# Pairing with a strand and covering a helix on an ACT domain

How does a small protein satisfy the exposed backbone of a strand while also covering the greasy side of a helix, with charged residues bordering both? That was the problem for a 90-residue minibinder facing an ACT domain-containing protein from Pseudonocardia. Every structure and binding outcome here was computed rather than measured.

The target sequence, possibly one domain of the protein: MTVTLTRPAVAPRPVARDLVAQRRVTAYVGGGLDGALRVVAMLRGRMYRVHDLSVDVRDGVVESPVSATVSLTAAEADLLVERLRRMPVVVSADHG

The starting binder: SSSRIFIEEDEDGNLMIIRVEIDDFNPFGDDDERNRRRHIIIIIEHVGQTFTFDATFPARDRRALRTFQLLILEFFPLKELLQPLFDFLQ

Folding the sequences together gives this model.
Amino acid sequence: MTVTLTRPAVAPRPVARDLVAQRRVTAYVGGGLDGALRVVAMLRGRMYRVHDLSVDVRDGVVESPVSATVSLTAAEADLLVERLRRMPVVVSADHG
Amino acid sequence: SSSRIFIEEDEDGNLMIIRVEIDDFNPFGDDDERNRRRHIIIIIEHVGQTFTFDATFPARDRRALRTFQLLILEFFPLKELLQPLFDFLQ
């Protein structure tokens, strides 16, 4: 039995790490609407390219999720998550 | 509850579709106006992007309402297009 493949497999694509892609981050903020506004204002003031945004603030709930889909490289997304974690109003933040 | 749809057109001719739902409720089941809450969901669709603003705050809290409006204005600094929405929220 002879197996002959005359077409090579598709060449490996570059690792997506240095590509700009839509990447999601979520911050859980304290301080309700005021905390959410500070995060949203930071995203706008630093000129992040936000494609989708979700803000969910509920009365009586101590943490409110703010999620954003942003055009970033992997390294830029890591920096954004760390920047969010450093904000006083942000209780926690992570990718996704 | 109240709901409304606003359809606005930006300077480039793209549609902005704004869906609003408002629901007032009292989580304690009493008649105290200080306990009445307002739940507002606003979904804005524009150029293939979706922005969701979902907040609950005391119904009489004008500062909370203003902060909520400022959240929206951060990404949509076109107050004239948003004025019908803001009038509805009053």

The binder's fourth strand ran alongside the target's strand from His51 to Arg58, joined to it by backbone hydrogen bonds. The binder's first helix lay against the target's helix, over Leu33, Ala36, Leu37 and Val40, with Asp34 and Arg44 toward either end. Each design was made from, and compared with, the best binder so far, which I'll call the incumbent.

## Tyrosine at 71, leucine at 75

With tyrosine in place of Leu71 and leucine in place of Phe75, the predicted outcome was a large loss of affinity. On the binder's helix, Leu71 had covered target Ala36, Leu37 and Val40, while Phe75 had reached target Val40, Val50 and Leu53. The variant could not be placed reliably. Crowding at one position or a gap at the other could have been responsible.

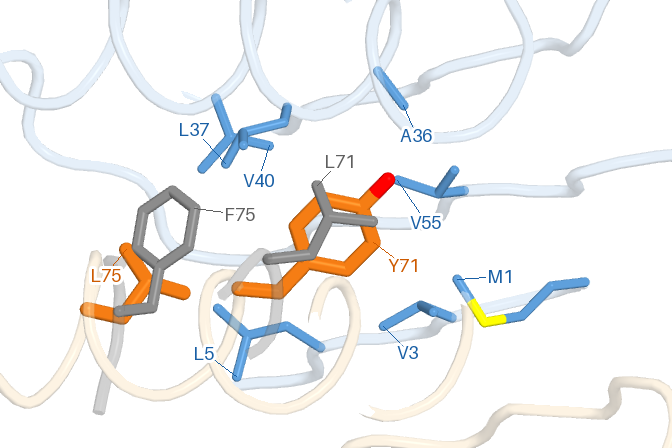
Tyrosine in place of Leu71 and leucine in place of Phe75, with old side chains gray, new ones orange, and target residues including Ala36, Leu37 and Val40 blue. Dashes in these pictures mark polar contacts in a single prediction; the discussion ignores those that don't recur across predictions.

## Glycine at 55

Glycine in place of Ala55 greatly destabilized the modelled complex. This strand alanine had only grazed target Leu33 and Val57, yet without its methyl group no dependable arrangement emerged. Such light contacts hardly explained the result, though glycine's flexibility may have loosened the pairing strand.

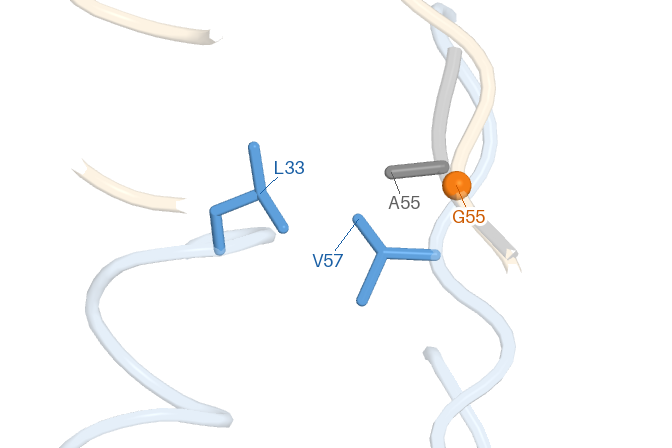
Glycine in place of Ala55, with target Leu33 and Val57.

## Glutamate at 50

For glutamate in place of Thr50, the model gave severely impaired binding. The threonine had tied the binder's strand to target Asp52 and Leu53 through backbone hydrogen bonds, and the variant found no convincing position. A negative charge beside that aspartate plausibly repelled it, and glutamate also favors strands less than threonine does.

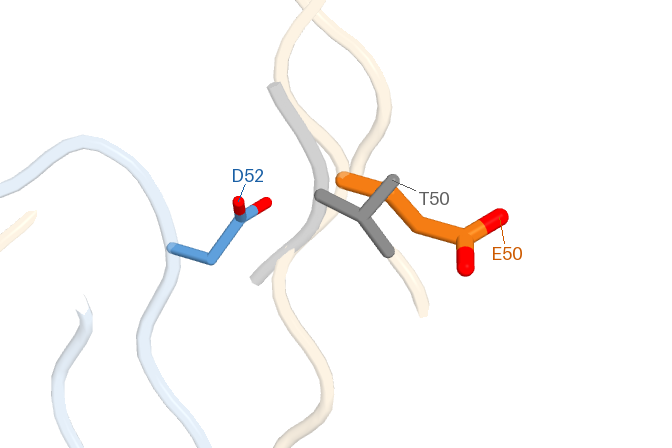
Glutamate in place of Thr50, laid onto the incumbent's pose beside target Asp52.

## Serine at 67

Serine in place of Thr67 brought a predicted loss of affinity. From the binder's helix, threonine had rested against target Leu33, Asp34 and Leu37. Serine made a hydrogen bond to the aspartate but gave up the packing, which suggested that threonine's methyl group mattered beside those leucines.

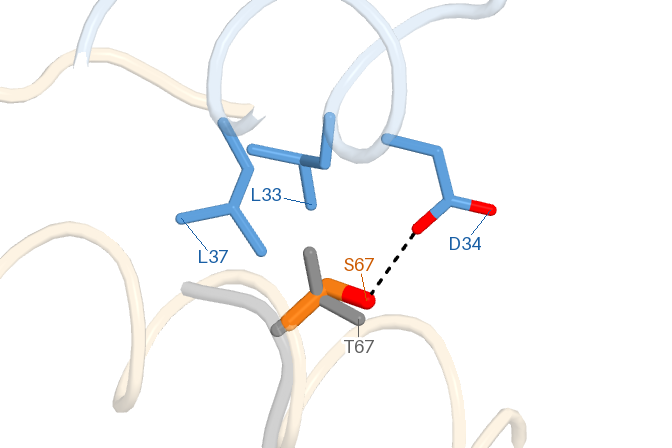
Serine in place of Thr67, with target Leu33, Asp34 and Leu37.

## Tryptophan at 51

Tryptophan in place of Phe51 destabilized the computed complex. This strand position had touched target Leu53, and the larger ring reached Val50 as well. The contacts did not explain the loss, though the extra bulk may have fitted awkwardly.

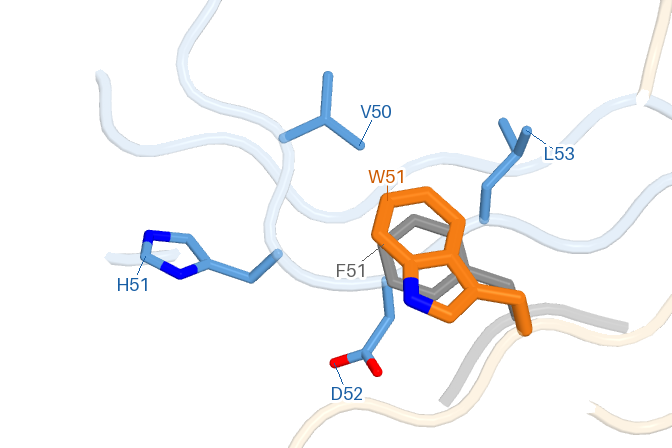
Tryptophan in place of Phe51, with target Val50 through Leu53.

## Asparagine at 49, glycine at 71

With asparagine in place of Gln49 and glycine in place of Leu71, modelled binding was badly impaired. Gln49, on the strand, had leaned on target His51, and Leu71 on the target's helix. No trustworthy complex remained. Glycine removes a hydrophobic side chain and tends to weaken helices, but its share of the loss was not isolated.

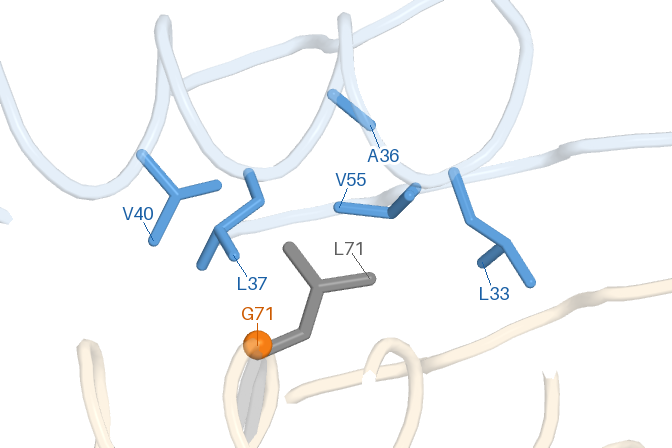
Glycine in place of Leu71, laid onto the incumbent's pose near target Ala36, Leu37 and Val40.

## Valine at 51, tryptophan at 74

Valine in place of Phe51, together with tryptophan in place of Glu74, caused a steep fall in predicted affinity. Phe51 had met target Leu53, while the helix residue Glu74 had lain against target Val40 and Ala41, with a backbone hydrogen bond to Arg44. The variant's placement was uncertain, and neither change could be blamed alone.

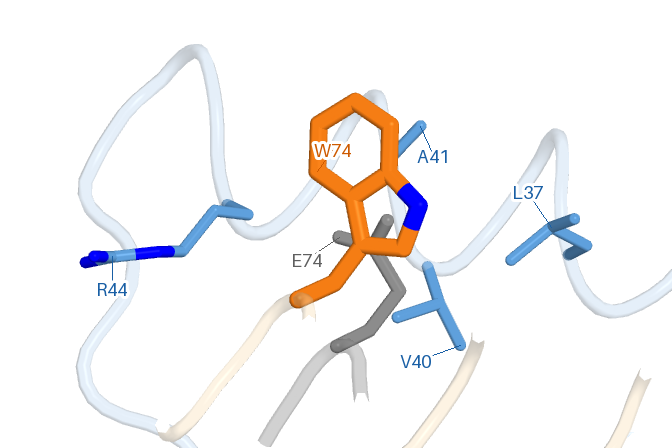
Tryptophan in place of Glu74, with target Leu37, Val40, Ala41 and Arg44.

## Arginine at 67

Arginine in place of Thr67 was predicted to destabilize the complex severely. You might have expected a salt bridge with target Asp34, but no reliable binding mode appeared. Threonine had also fitted against target Leu33 and Leu37, a spot probably too tight and greasy for a long, charged side chain.

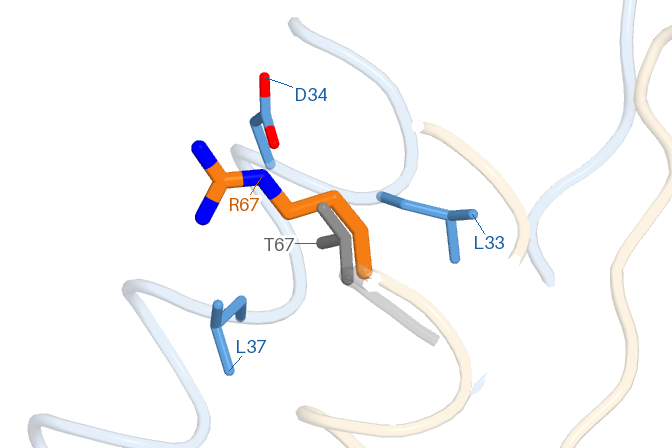
Arginine in place of Thr67, with target Leu33, Asp34 and Leu37.

## Tyrosine at 53, lysine at 71

For tyrosine in place of Phe53 and lysine in place of Leu71, the model returned much poorer binding. The binder's Phe53 had contacted Leu53 and Val55 on the target's strand, and Leu71 had covered the neighboring target helix. The variant had no clear place on the target. Both changes put polar groups into hydrophobic surroundings, so either might have been costly.

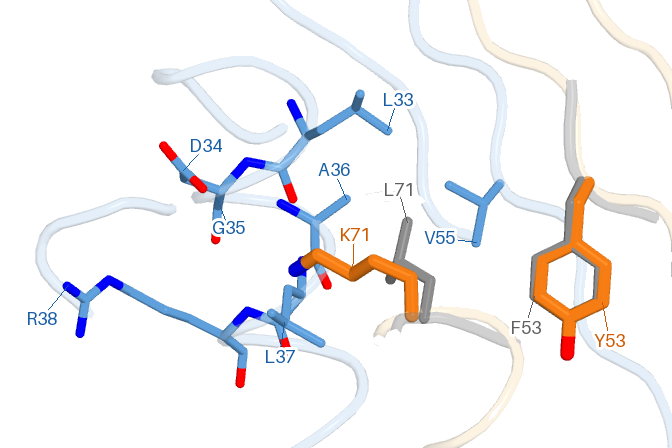
Lysine in place of Leu71 and tyrosine in place of Phe53, laid onto the incumbent's pose near target Ala36, Leu37 and Val55.

## Threonine at 63

Threonine in place of Arg63 produced essentially no change in predicted affinity. The helix arginine had formed a salt bridge with target Asp34, whereas threonine made no lasting contact. That bridge apparently contributed little, as often happens where water competes for the charges. The starting design remained the incumbent.

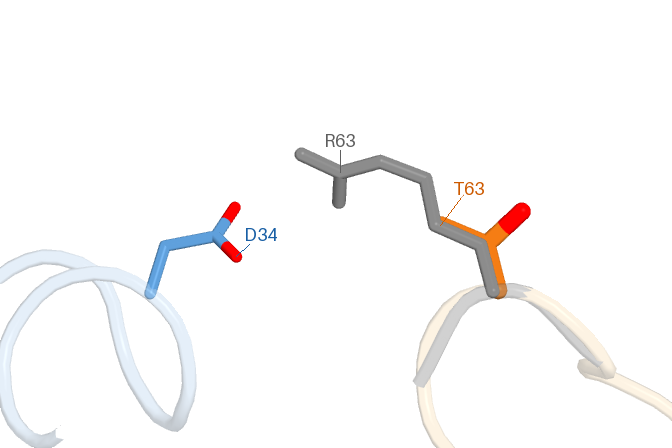
Threonine in place of Arg63, with target Asp34.

## Tyrosine at 51, arginine at 71

Tyrosine in place of Phe51, with arginine in place of Leu71, strongly destabilized the predicted complex. The original residues had covered target Leu53 and the patch around Leu37, respectively, and their replacements yielded no credible arrangement. Burying arginine's charge was a likely penalty, though tyrosine could have contributed.

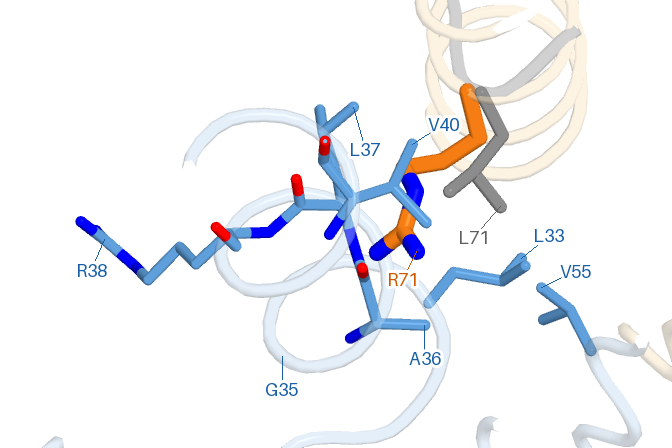
Arginine in place of Leu71, laid onto the incumbent's pose near target Ala36, Leu37 and Val40.

## Histidine at 75

Histidine in place of Phe75 impaired modelled binding. Phenylalanine had spanned target Val40, Val50 and Leu53, but the smaller, more polar ring merely brushed Arg44 and Val50. The binder shifted, gaining contacts through Phe51 while losing backbone hydrogen bonds from Thr50 and Thr52. A hydrophobic ring on the helix thus seemed to help keep the strands aligned.

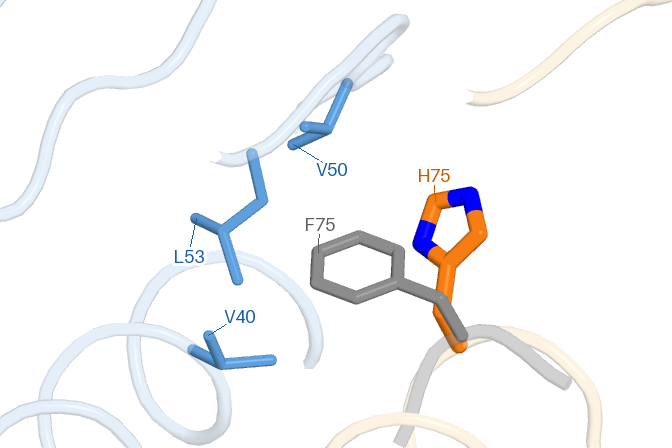
Histidine in place of Phe75, with target Val40, Val50 and Leu53.

## Valine at 71

For valine in place of Leu71, the prediction was a loss of affinity. Valine kept target Leu37 and Val40 but no longer reached Ala36, and binder Thr56 lost its packing against target Arg58. Being hydrophobic was apparently not enough, perhaps because valine is shorter and less comfortable in a helix.

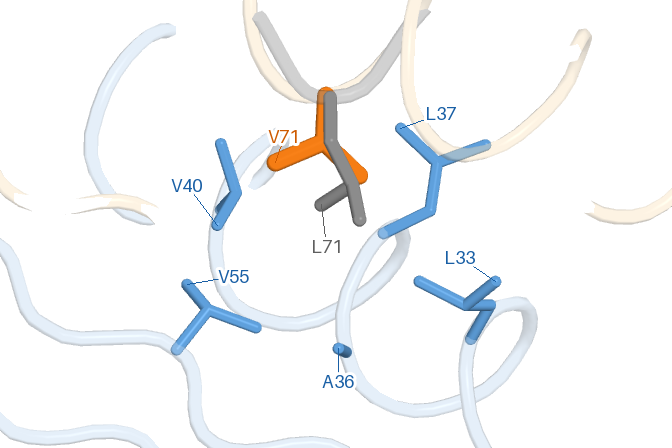
Valine in place of Leu71, with target Ala36, Leu37 and Val40.

## Phenylalanine at 71

Phenylalanine in place of Leu71 greatly destabilized the computed complex. Leucine had nestled among target Ala36, Leu37 and Val40, but with the ring there the binder could not be positioned with confidence. Taken with the valine result, this suggested a space closely matched to leucine's size and shape.

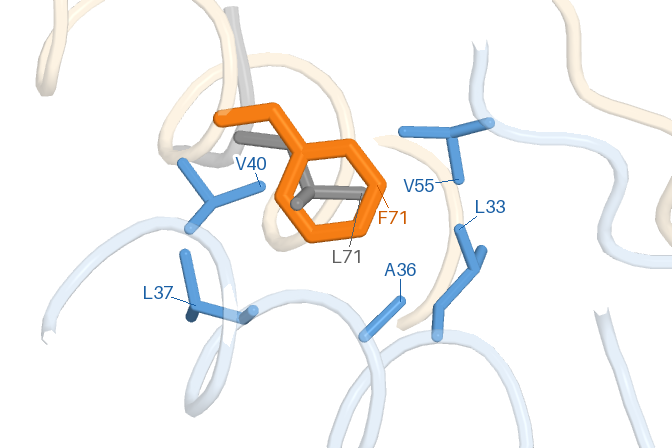
Phenylalanine in place of Leu71, with target Ala36, Leu37 and Val40.

## Histidine at 52

Histidine in place of Thr52 left modelled binding about the same. Threonine's backbone had paired with target Leu53 and Val55. Histidine kept the Leu53 pairing, lost the other and settled against target Ser54, possibly an even trade. The change was not carried forward.

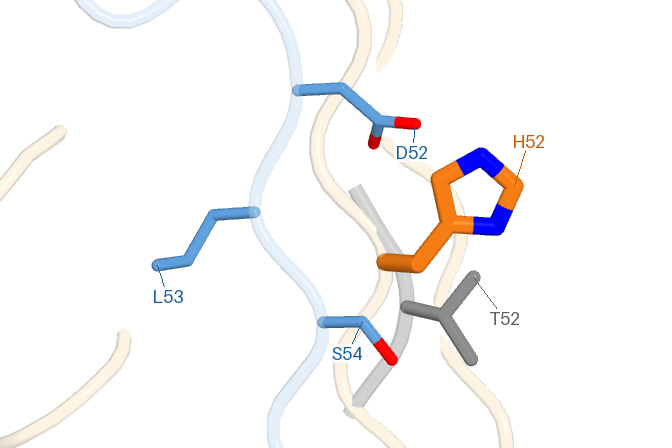
Histidine in place of Thr52, with target Asp52, Leu53 and Ser54.

## Valine at 56

Valine in place of Thr56 gave a large gain in predicted affinity. This strand position kept its backbone hydrogen bonds to target Val57 and Asp59 and its packing against Arg58. Its packing against Asp59 disappeared, as did that between binder Asp54 and the like-charged target Asp56.

Valine has threonine's branched shape with a methyl replacing the hydroxyl, so it may have better suited the hydrocarbon stem of the arginine. Less repulsion between the aspartates was another possibility. This design became the incumbent.

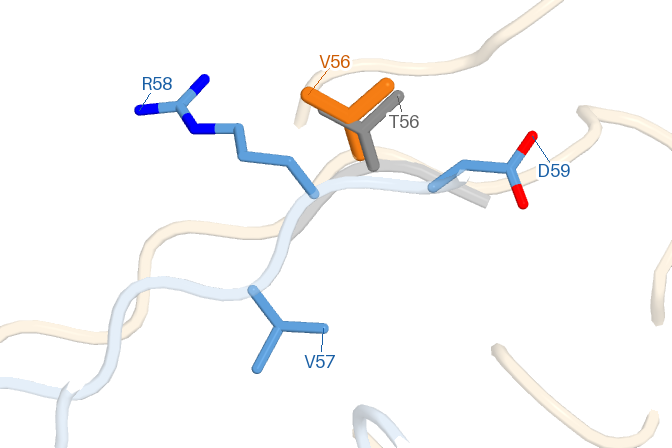
Valine in place of Thr56, with target Val57, Arg58 and Asp59.

## Phenylalanine at 64, glutamate at 67

Phenylalanine in place of Ala64 and glutamate in place of Thr67 sharply destabilized the modelled complex. On the binder's helix, the new ring pressed against target Leu33, which alanine had scarcely reached. Glutamate kept target Leu33 and Leu37 but lost threonine's packing and hydrogen bond with Asp34. The binder shifted, and its strand took new backbone partners. Bulk, charge repulsion or both may have displaced it.

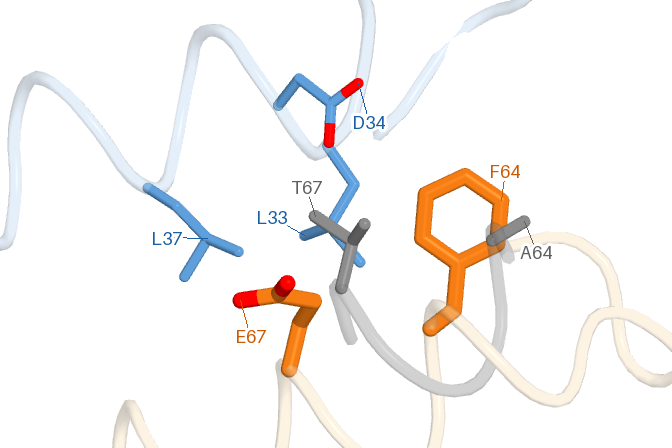
Glutamate in place of Thr67 and phenylalanine in place of Ala64, with target Leu33, Asp34 and Leu37.

## Leucine at 51, isoleucine at 56

For leucine in place of Phe51 and isoleucine in place of Val56, the model gave improved binding. Leucine still touched target Leu53, and isoleucine preserved the backbone pairing and the contact with target Arg58. Nearby, binder Thr50 exchanged its backbone hydrogen bond to target Asp52 for a side-chain one, while Gln49 and Phe53 lost their packing against target His51 and Leu53, respectively. These contacts offered no clear explanation, and neither change could take sole credit. Both went into the new incumbent.

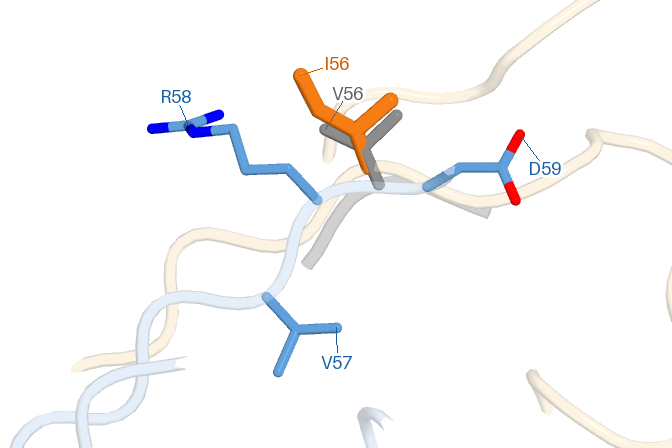
Isoleucine in place of Val56, with target Val57, Arg58 and Asp59.

## Valine at 53

Valine in place of Phe53 yielded a predicted gain of affinity. Like the ring before it, valine rested on target Val55. Elsewhere, binder Asp54 gained a backbone hydrogen bond to target Arg58, and Phe57 and Thr67 regained contact with target Leu33 and Leu37, respectively. A compact, strand-favoring residue may have let the surfaces settle together. The change was kept.

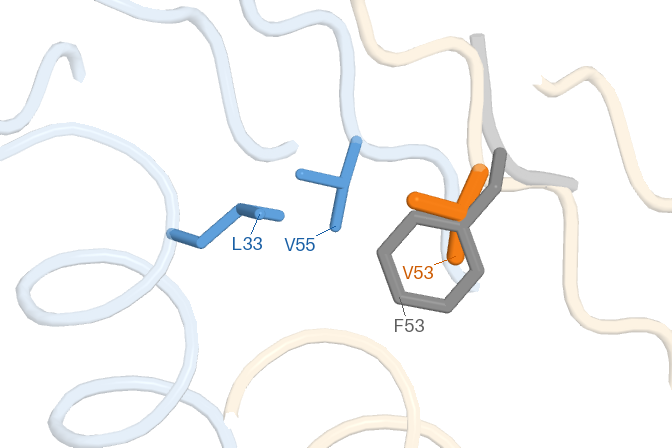
Valine in place of Phe53, with target Leu33 and Val55.

## What the target asked of a binder

The best design overall carried leucine in place of Phe51, valine in place of Phe53 and isoleucine in place of Thr56. Its predicted binding was far better than that of the start, and its interface was modelled with confidence.

Its sequence: SSSRIFIEEDEDGNLMIIRVEIDDFNPFGDDDERNRRRHIIIIIEHVGQTLTVDAIFPARDRRALRTFQLLILEFFPLKELLQPLFDFLQ

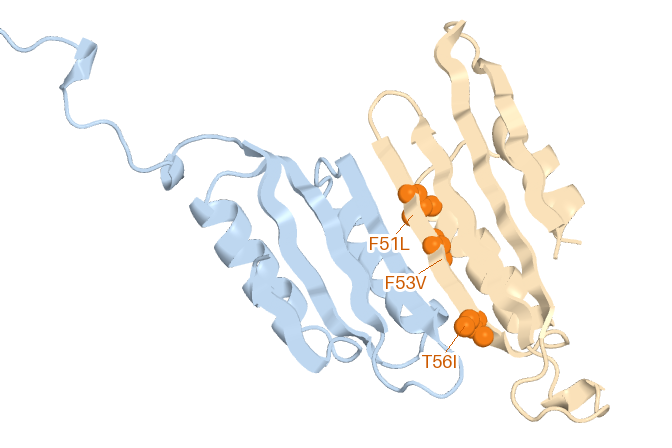
The final complex, with the target pale blue, the binder pale orange and the changed side chains Leu51, Val53 and Ile56 as orange spheres.

The predictions favored a binder strand whose backbone, at positions 50, 52, 54 and 56, paired with the target from His51 to Asp59. Along it they preferred aliphatic side chains: valine or isoleucine at 56 beside target Arg58, and valine at 53 against target Val55. Leucine at 51 fitted too, although it and Ile56 were only introduced together.

On the binder's helix, they favored threonine at 67 beside target Leu33, Asp34 and Leu37, leucine at 71 over Ala36, Leu37 and Val40, and phenylalanine at 75 bridging the target's helix and strand. Binder positions 52 and 63 each tolerated the replacement tried.

The changes to avoid, by these predictions, were glycine at 55, glutamate at 50 beside target Asp52, tryptophan at 51, serine or arginine at 67, histidine at 75, and either shrinking or enlarging the leucine at 71. Above all, the modelled site rewarded a well-paired strand backed by hydrophobic side chains sized to fit.